# Reading the interface of a minibinder for an acetyltransferase domain

The target is an N-acetyltransferase domain-containing protein from Desulfovibrionaceae, possibly a single domain of it. Its site spans helices, strands and loops, mixing aromatic and aliphatic side chains with polar and charged ones.

Target sequence: MRLVPFEPAHLERLELREFDRLGVVGLGDGRDLGRLAEFYARSGPAFTVLVRGCVAACAGVAVQPGATGNAWMFSGTLIGEQPVAVARAIRRGLEDIECEHGLTRIQTTAHHSLDLPPRWYAFLGFSREGLLRRLVGDDDYYLYARVR

Starting minibinder, 70 residues: SEVEKKFDKLFDAIRRAAVDLAQAQVLALFKIAVMVKDAPDPDKLFEKKLKEYNPSPKQVEEIMKLLKKV

Structure prediction before any mutation:
Amino acid sequence: MRLVPFEPAHLERLELREFDRLGVVGLGDGRDLGRLAEFYARSGPAFTVLVRGCVAACAGVAVQPGATGNAWMFSGTLIGEQPVAVARAIRRGLEDIECEHGLTRIQTTAHHSLDLPPRWYAFLGFSREGLLRRLVGDDDYYLYARVR
Amino acid sequence: SEVEKKFDKLFDAIRRAAVDLAQAQVLALFKIAVMVKDAPDPDKLFEKKLKEYNPSPKQVEEIMKLLKKV
Repeated sequence: MRLVPFEPAHLERLELREFDRLGVVGLGDGRDLGRLAEFYARSGPAFTVLVRGCVAACAGVAVQPGATGNAWMFSGTLIGEQPVAVARAIRRGLEDIECEHGLTRIQTTAHHSLDLPPRWYAFLGFSREGLLRRLVGDDDYYLYARVR
Repeated sequence: SEVEKKFDKLFDAIRRAAVDLAQAQVLALFKIAVMVKDAPDPDKLFEKKLKEYNPSPKQVEEIMKLLKKV
């Protein structure tokens, strides 16, 4: 289990879980996925979780003015082999980002039907703050935050 | 091509605007950009498609301002 700096190629190599795969279906070729990956690489600090040298997850924080950040995450199928260890690595990565960038709030959203329950986000140190109705089209999302 | 150059400017405008956006909103913007990249007037079609994703009026205004600057 290793935590390395995120690189755009990591997102291209990540075998996404079904929910995340459905989230990127409209990004139909590698150049478009690469542009998304470059956006996240340039938006702030980010890391990749490796399981046996293979990409298991990519995550980071798009840093905003005022010590707030928007966390993003793409989850891979390899998380299923070591879910607790991967979750610990992601939590450590977020804590390191908070300390390095002086963040007092990291927020994220998850589709309300996401198969990862509140225990996943709670383990990562997030608390659920509400339901954002129709955040994207007709889709509702839970709002989670880490506040310090 | 001229279409690719304009499309690259669209991606750059989205990149500048998207730091404040949730991951799902960023994904929606990139998907719309891909959908319209070969259109005769990608900016116009992008604005039309953006309204279908039910963004807040403030978000629409901010994104369109950045696209016009590009």

All structures and outcomes here are computed, with each design judged at its predicted interface rather than measured.

## 1. Positions 26 and 35

Problem: Binder V26 rests against target F39, while binder M35 has no steady partner. What would you expect from V to T at position 26 with M to E at position 35?

Solution: Expect roughly unchanged binding. The mutant cannot be placed reliably on the target, so contacts offer no explanation. The starting design stays.

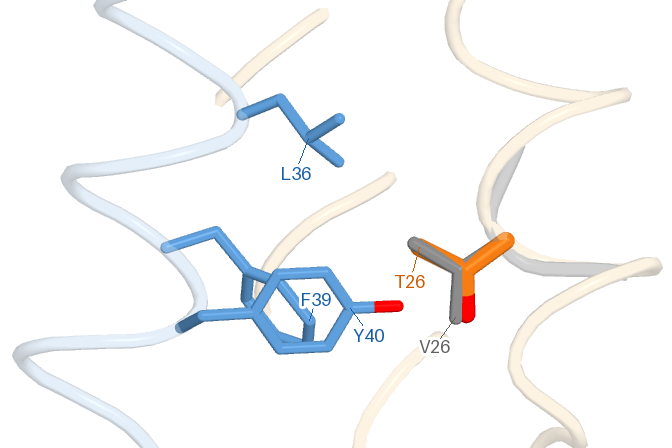
V to T at position 26 near target L36, F39 and Y40, with the old side chain gray, the new one orange and target residues blue. In every panel, a dashed line is a polar contact in that particular model; the text counts only contacts that most of the models share.

## 2. Positions 23 and 24

Problem: Binder Q23 lies against target W72 and hydrogen-bonds to the target's M73 backbone; binder A24 meets target Y141. Does Q to S at position 23 with A to L at position 24 compromise recognition?

Solution: Yes, predicted recognition suffers, and neither mutation is kept. No dependable pose emerges, but serine may be too short to reach the backbone, or leucine too bulky.

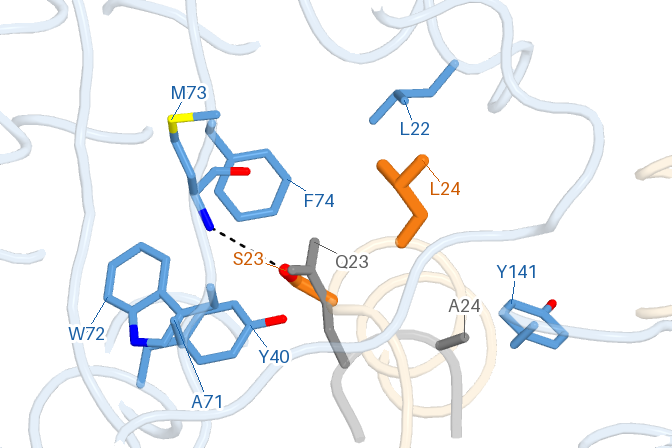
Q to S at position 23 and A to L at position 24, near target W72, M73 and Y141.

## 3. Positions 20 and 26

Problem: Binder loop residue D20 hydrogen-bonds to target Q64 and has a backbone bond with target N70; binder V26 touches target F39. Is D to A at position 20 with V to T at position 26 worth making?

Solution: Probably not; binding is predicted to fall, so the pair is dropped. The pose is uncertain. Since T26 appeared in the neutral first mutant, suspicion falls on alanine, whose side chain cannot hydrogen-bond.

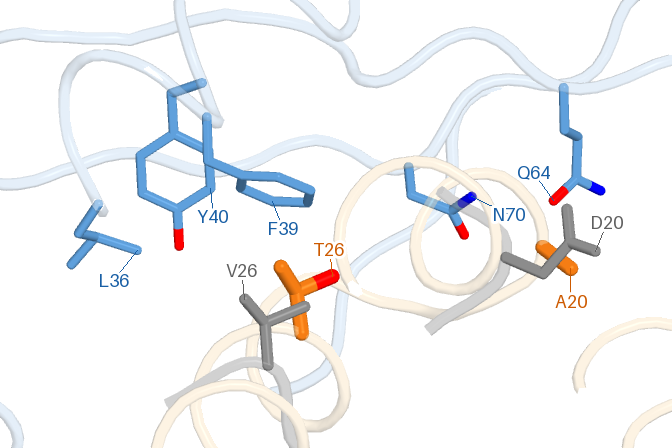
D to A at position 20 and V to T at position 26, near target F39, Q64 and N70.

## 4. Positions 15 and 23

Problem: Binder R15, in helix 1, touches target F39 near the like-charged target R42; binder Q23 engages target W72 and M73. R to D at position 15 with Q to L at position 23 would impair recognition. True?

Solution: True, recognition is predicted to weaken, and the starting design stays. There is no trustworthy pose, though losing glutamine's hydrogen bond could outweigh any relief of charge repulsion.

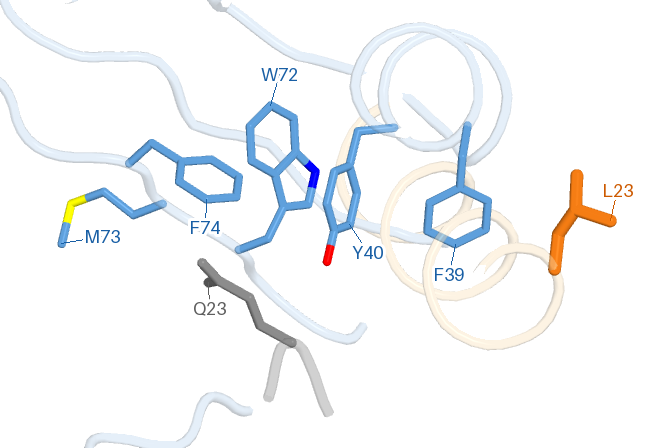
Q to L at position 23, laid onto the earlier design's pose near target W72 and M73.

## 5. Positions 18 and 20

Problem: In the binder's loop, A18 touches target F39 and D20 bonds with target Q64 and N70. What would you expect from A to K at position 18 with D to T at position 20?

Solution: Expect much stronger binding; this becomes the best design so far. K18 hydrogen-bonds to the target's V63 backbone and lies against target P65, while T20 only grazes target Q64. Binder R15 gains packing against target R42, and binder F7 and F11 leave target R35. Lysine's long reach to a backbone oxygen plausibly helps, although the mutations are not separated here.

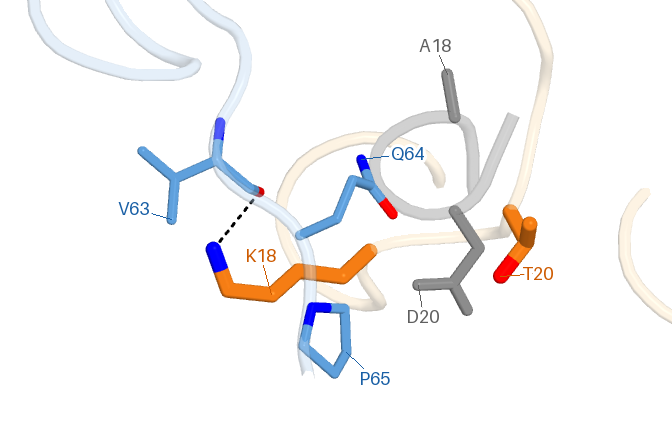
A to K at position 18 and D to T at position 20 near target V63, Q64 and P65, with the earlier binder laid onto the mutant's pose.

## 6. Positions 11 and 20

Problem: Binder F11 only brushes target F39, as binder T20 does target Q64. Does F to L at position 11 with T to D at position 20 compromise recognition?

Solution: No, predicted recognition improves, and both mutations join K18 in the best design so far. The restored D20 packs against target Q64 and hydrogen-bonds to target N70, while L11 remains marginal. Binder Q23 regains its bond to target M73, and binder L27 its contact with target L36. Aspartate, a good hydrogen-bond acceptor, seems the likelier contributor, but leucine may share the credit.

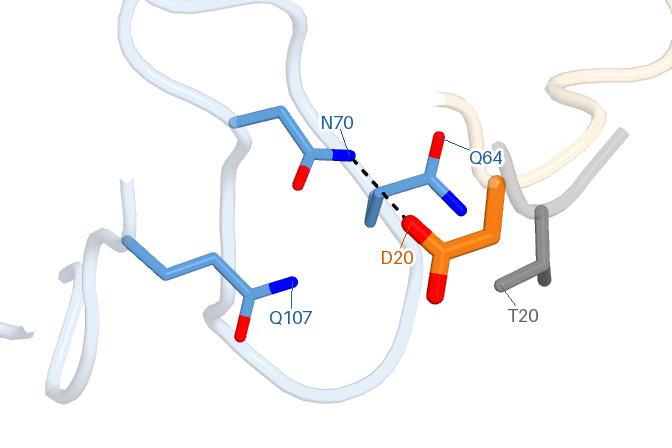
T to D at position 20, near target Q64, N70 and Q107.

## 7. Positions 18 and 26

Problem: Binder K18 bonds with target V63 and Q64; binder V26 nestles against target F39 and Y40. Is K to I at position 18 with V to W at position 26 worthwhile?

Solution: Probably not; predicted binding falls steeply, and the mutant is set aside. No reliable pose is found. Isoleucine lacks lysine's hydrogen-bonding tip, and tryptophan may overfill the space beside the target's rings.

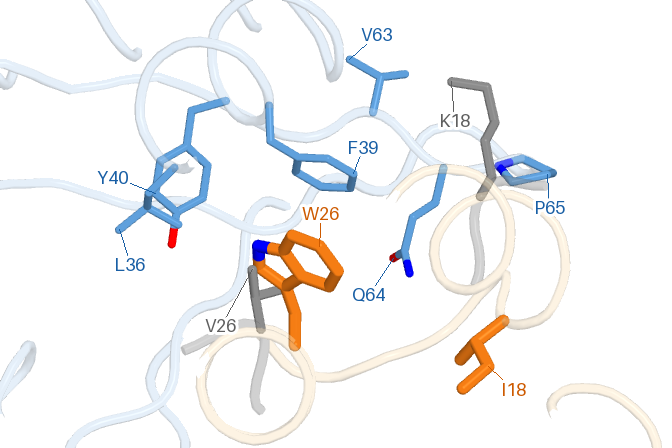
K to I at position 18 and V to W at position 26, near target F39, Y40 and V63.

## 8. Positions 12 and 27

Problem: Binder D12 forms a salt bridge with target R42, and binder L27 contacts target L36. D to Y at position 12 with L to E at position 27 would impair recognition. True?

Solution: True, the predicted loss is large, so neither is kept. Y12 trades the salt bridge for packing against target F39 and R42, E27 hydrogen-bonds to target Y40, and binder K18 loses its bonds. The new contacts probably cannot repay those losses and the cost of placing a charge among hydrophobic residues.

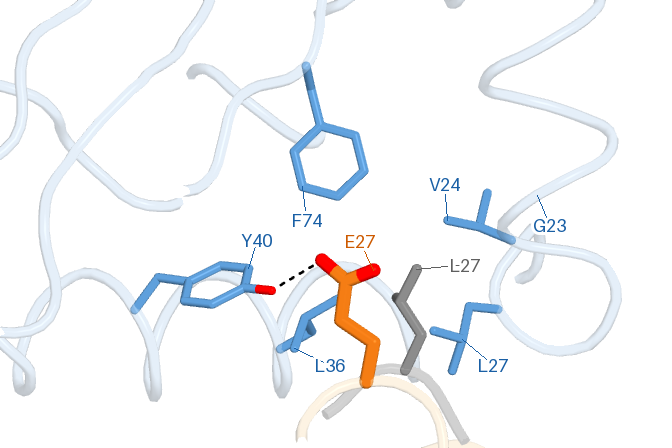
L to E at binder position 27, near target L36, Y40 and F74.

## 9. Positions 18 and 34

Problem: Binder K18 holds target V63 and Q64, while binder V34, in helix 2, touches target L27. What would you expect from K to Y at position 18 with V to G at position 34?

Solution: Expect much weaker binding; the best design so far stands. The placement is unresolved, but tyrosine may not reproduce lysine's bonding, and glycine both removes a nonpolar side chain and tends to loosen helices.

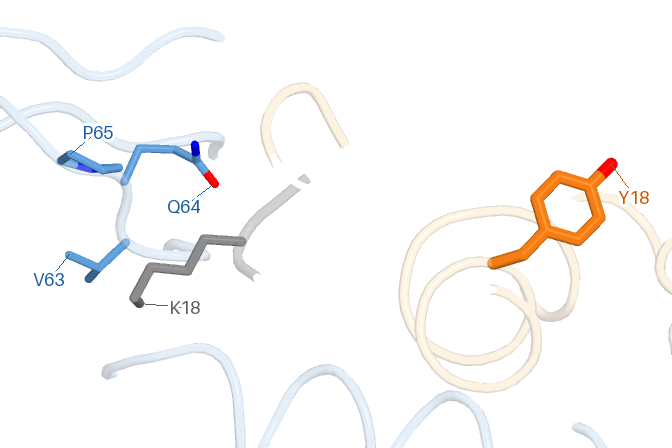
K to Y at position 18, laid onto the earlier design's pose near target V63, Q64 and P65.

## 10. Positions 23 and 55

Problem: Binder Q23 engages target W72 and M73, and binder loop residue P55 leans on target L135. Does Q to N at position 23 with P to I at position 55 compromise recognition?

Solution: Yes, severely in the prediction, and both are discarded. N23 bonds to target T108 and T109 instead, I55 finds no lasting contact, and binder K18 loses its backbone bond to target Q64. The shorter amide may miss glutamine's partner, and the loop may need proline's rigidity.

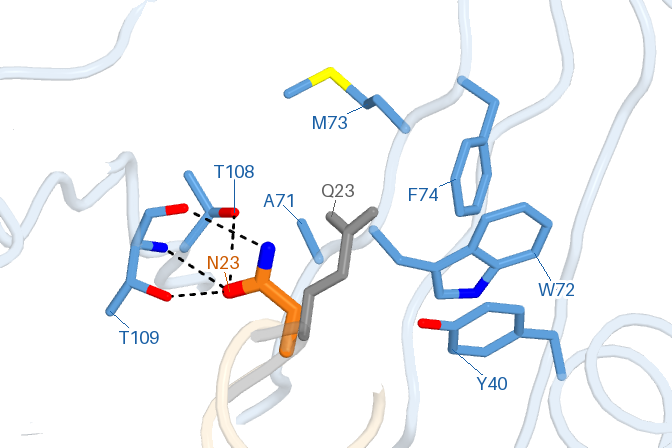
Q to N at position 23, near target W72, M73, T108 and T109.

## 11. Positions 4 and 15

Problem: Binder E4 skims target R35; binder R15 lies against target F39 and R42 and hydrogen-bonds to the latter's backbone. Is E to R at position 4 with R to K at position 15 worth making?

Solution: Probably not; binding is predicted to drop, so neither carries forward. R4 gains a salt bridge with target D32 but sits near the positive target R35, and binder K37 loses its own bridge to that aspartate. K15 keeps the packing without the backbone bond. The mutant seems to swap one bridge for another while giving up a hydrogen bond.

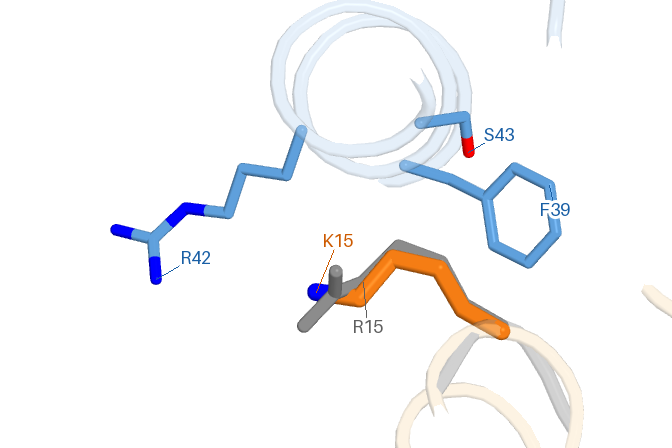
R to K at position 15, near target F39, R42 and S43.

## 12. Positions 15 and 20

Problem: Binder R15 meets target F39 and R42, and binder D20 meets target Q64 and N70. R to K at position 15 with D to E at position 20 would impair recognition. True?

Solution: True, predicted recognition falls sharply, and the pair is dropped. K15 shifts to the backbones of target S43 and V63, E20 scarcely reaches target Q64, and binder K18 and Q23 lose their hydrogen bonds. The charges are unchanged, so side-chain length and shape probably matter.

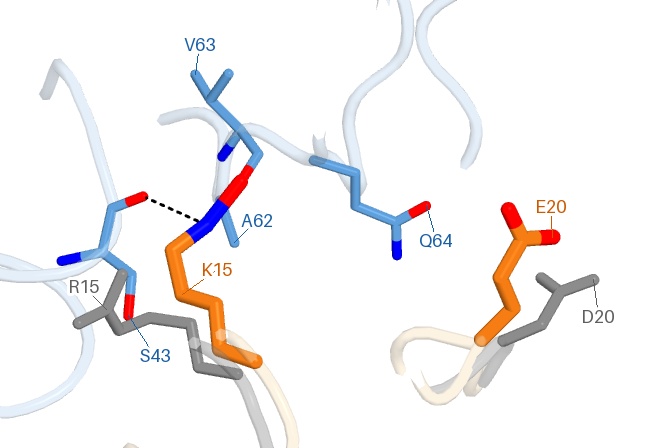
R to K at position 15 and D to E at position 20 near target S43, V63 and Q64, with the earlier binder laid onto the mutant's pose.

## 13. Positions 26 and 31

Problem: Binder V26 touches target F39 and Y40. Binder K31 lies along target V24 and L27 and bonds to the backbones of target G23 and V25. What would you expect from V to F at position 26 with K to H at position 31?

Solution: Expect far weaker binding; neither is retained. With no credible pose, the reasons are tentative: phenylalanine may crowd the target's rings, and histidine lacks lysine's reach.

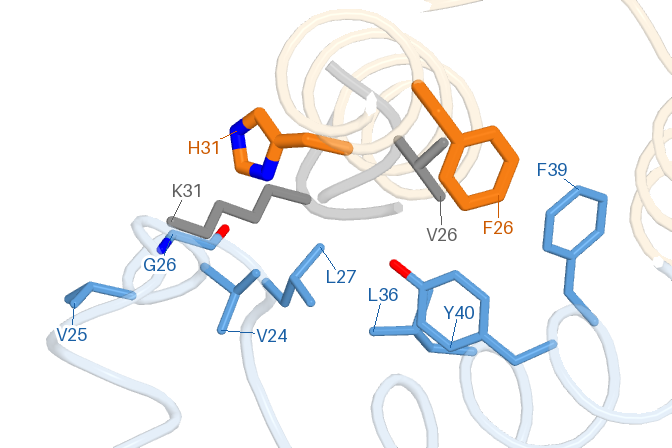
V to F at position 26 and K to H at position 31, near target V24, V25, F39 and Y40.

## 14. Positions 11 and 23

Problem: Binder L11 hardly contacts target F39, while binder Q23 engages target W72 and M73. Does L to F at position 11 with Q to L at position 23 compromise recognition?

Solution: Yes, modelled recognition declines, and the best design so far stays. F11 is as peripheral as leucine was. L23 packs against target Y40 and W72, but its side chain cannot bond to target M73, and the binder's loop loses contacts with target Q64. Nonpolar packing seems a poor substitute for the amide, even with new backbone bonds nearby.

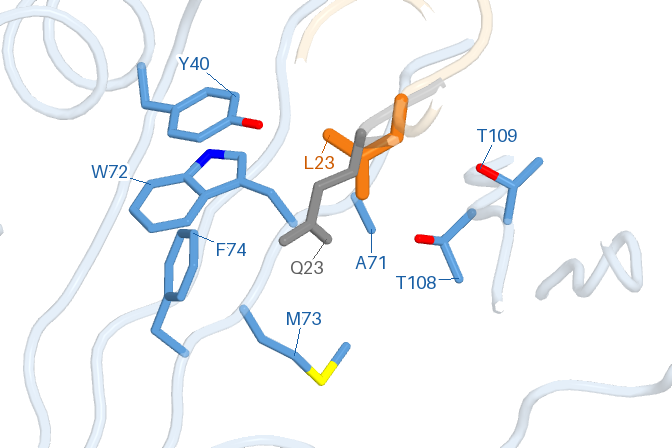
Q to L at position 23, near target Y40, W72 and M73.

## 15. Positions 18 and 30

Problem: Binder K18 bonds with target V63 and Q64; binder F30 covers target R35, L36 and F39. Is K to L at position 18 with F to Y at position 30 worthwhile?

Solution: Probably not; a large loss of binding is predicted, and both are left behind. No pose is convincing. Leucine's side chain cannot donate a hydrogen bond, and tyrosine's hydroxyl may fit poorly against the target helix.

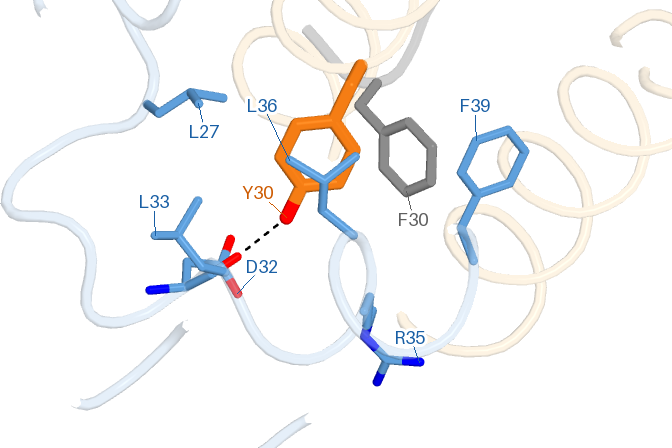
F to Y at position 30, near target R35, L36 and F39.

## 16. Positions 27 and 31

Problem: Binder L27 touches target L36, and binder K31 grips target G23, V24, V25 and L27. L to F at position 27 with K to G at position 31 would impair recognition. True?

Solution: True, predicted recognition is greatly impaired, so neither is adopted. The binding geometry is uncertain, but glycine has no side chain to replace lysine's contacts, and phenylalanine may be too large.

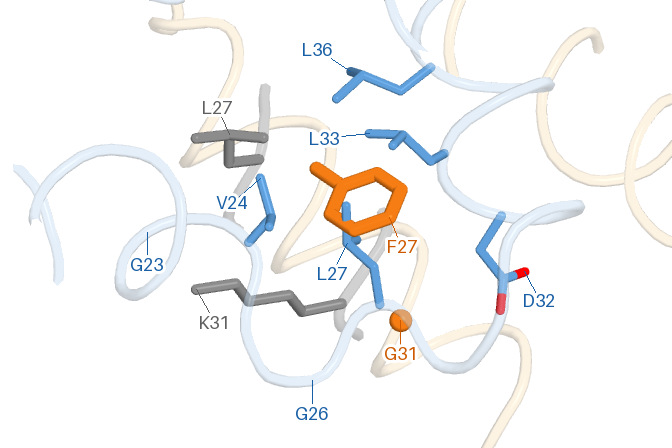
L to F at position 27 and K to G at position 31, laid onto the earlier design's pose near target G23, V24 and L36.

## What this target wants from a binder

The overall best is mutant 6, predicted to bind far better than the start. It carries F to L at position 11 and A to K at position 18, with position 20 back at aspartate.

Final sequence: SEVEKKFDKLLDAIRRAKVDLAQAQVLALFKIAVMVKDAPDPDKLFEKKLKEYNPSPKQVEEIMKLLKKV

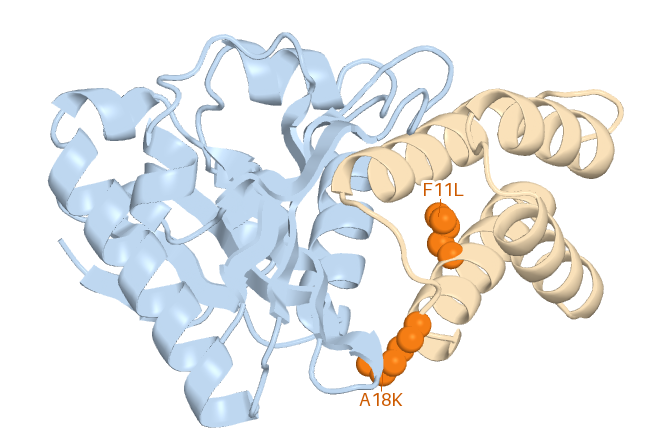
The final complex, with the target pale blue, the binder pale orange and side chains that differ from the start as orange spheres.

The predictions favor a nonpolar face on binder helix 2, with compact V26, aliphatic L27 and aromatic F30 against the target helix bearing L36, F39 and Y40. Around it, they favor long side chains that hydrogen-bond to the target's backbone: binder R15 to target R42, K18 to target V63, Q23 to target M73, and K31 to target G23 and V25. Binder aspartates complete the interface, with D20 bonding to target N70, and D8 and D12 pairing with target R35 and R42.

Because the mutations come in pairs, warnings about single binder positions are inferences. The predictions argue against large rings at 26, charge or extra bulk at 27, shorter or nonpolar residues at 23, and replacing lysine at 18 or 31. Even swaps that preserve charge, as at 15 and 20, are disfavored when the modelled hydrogen bonds shift.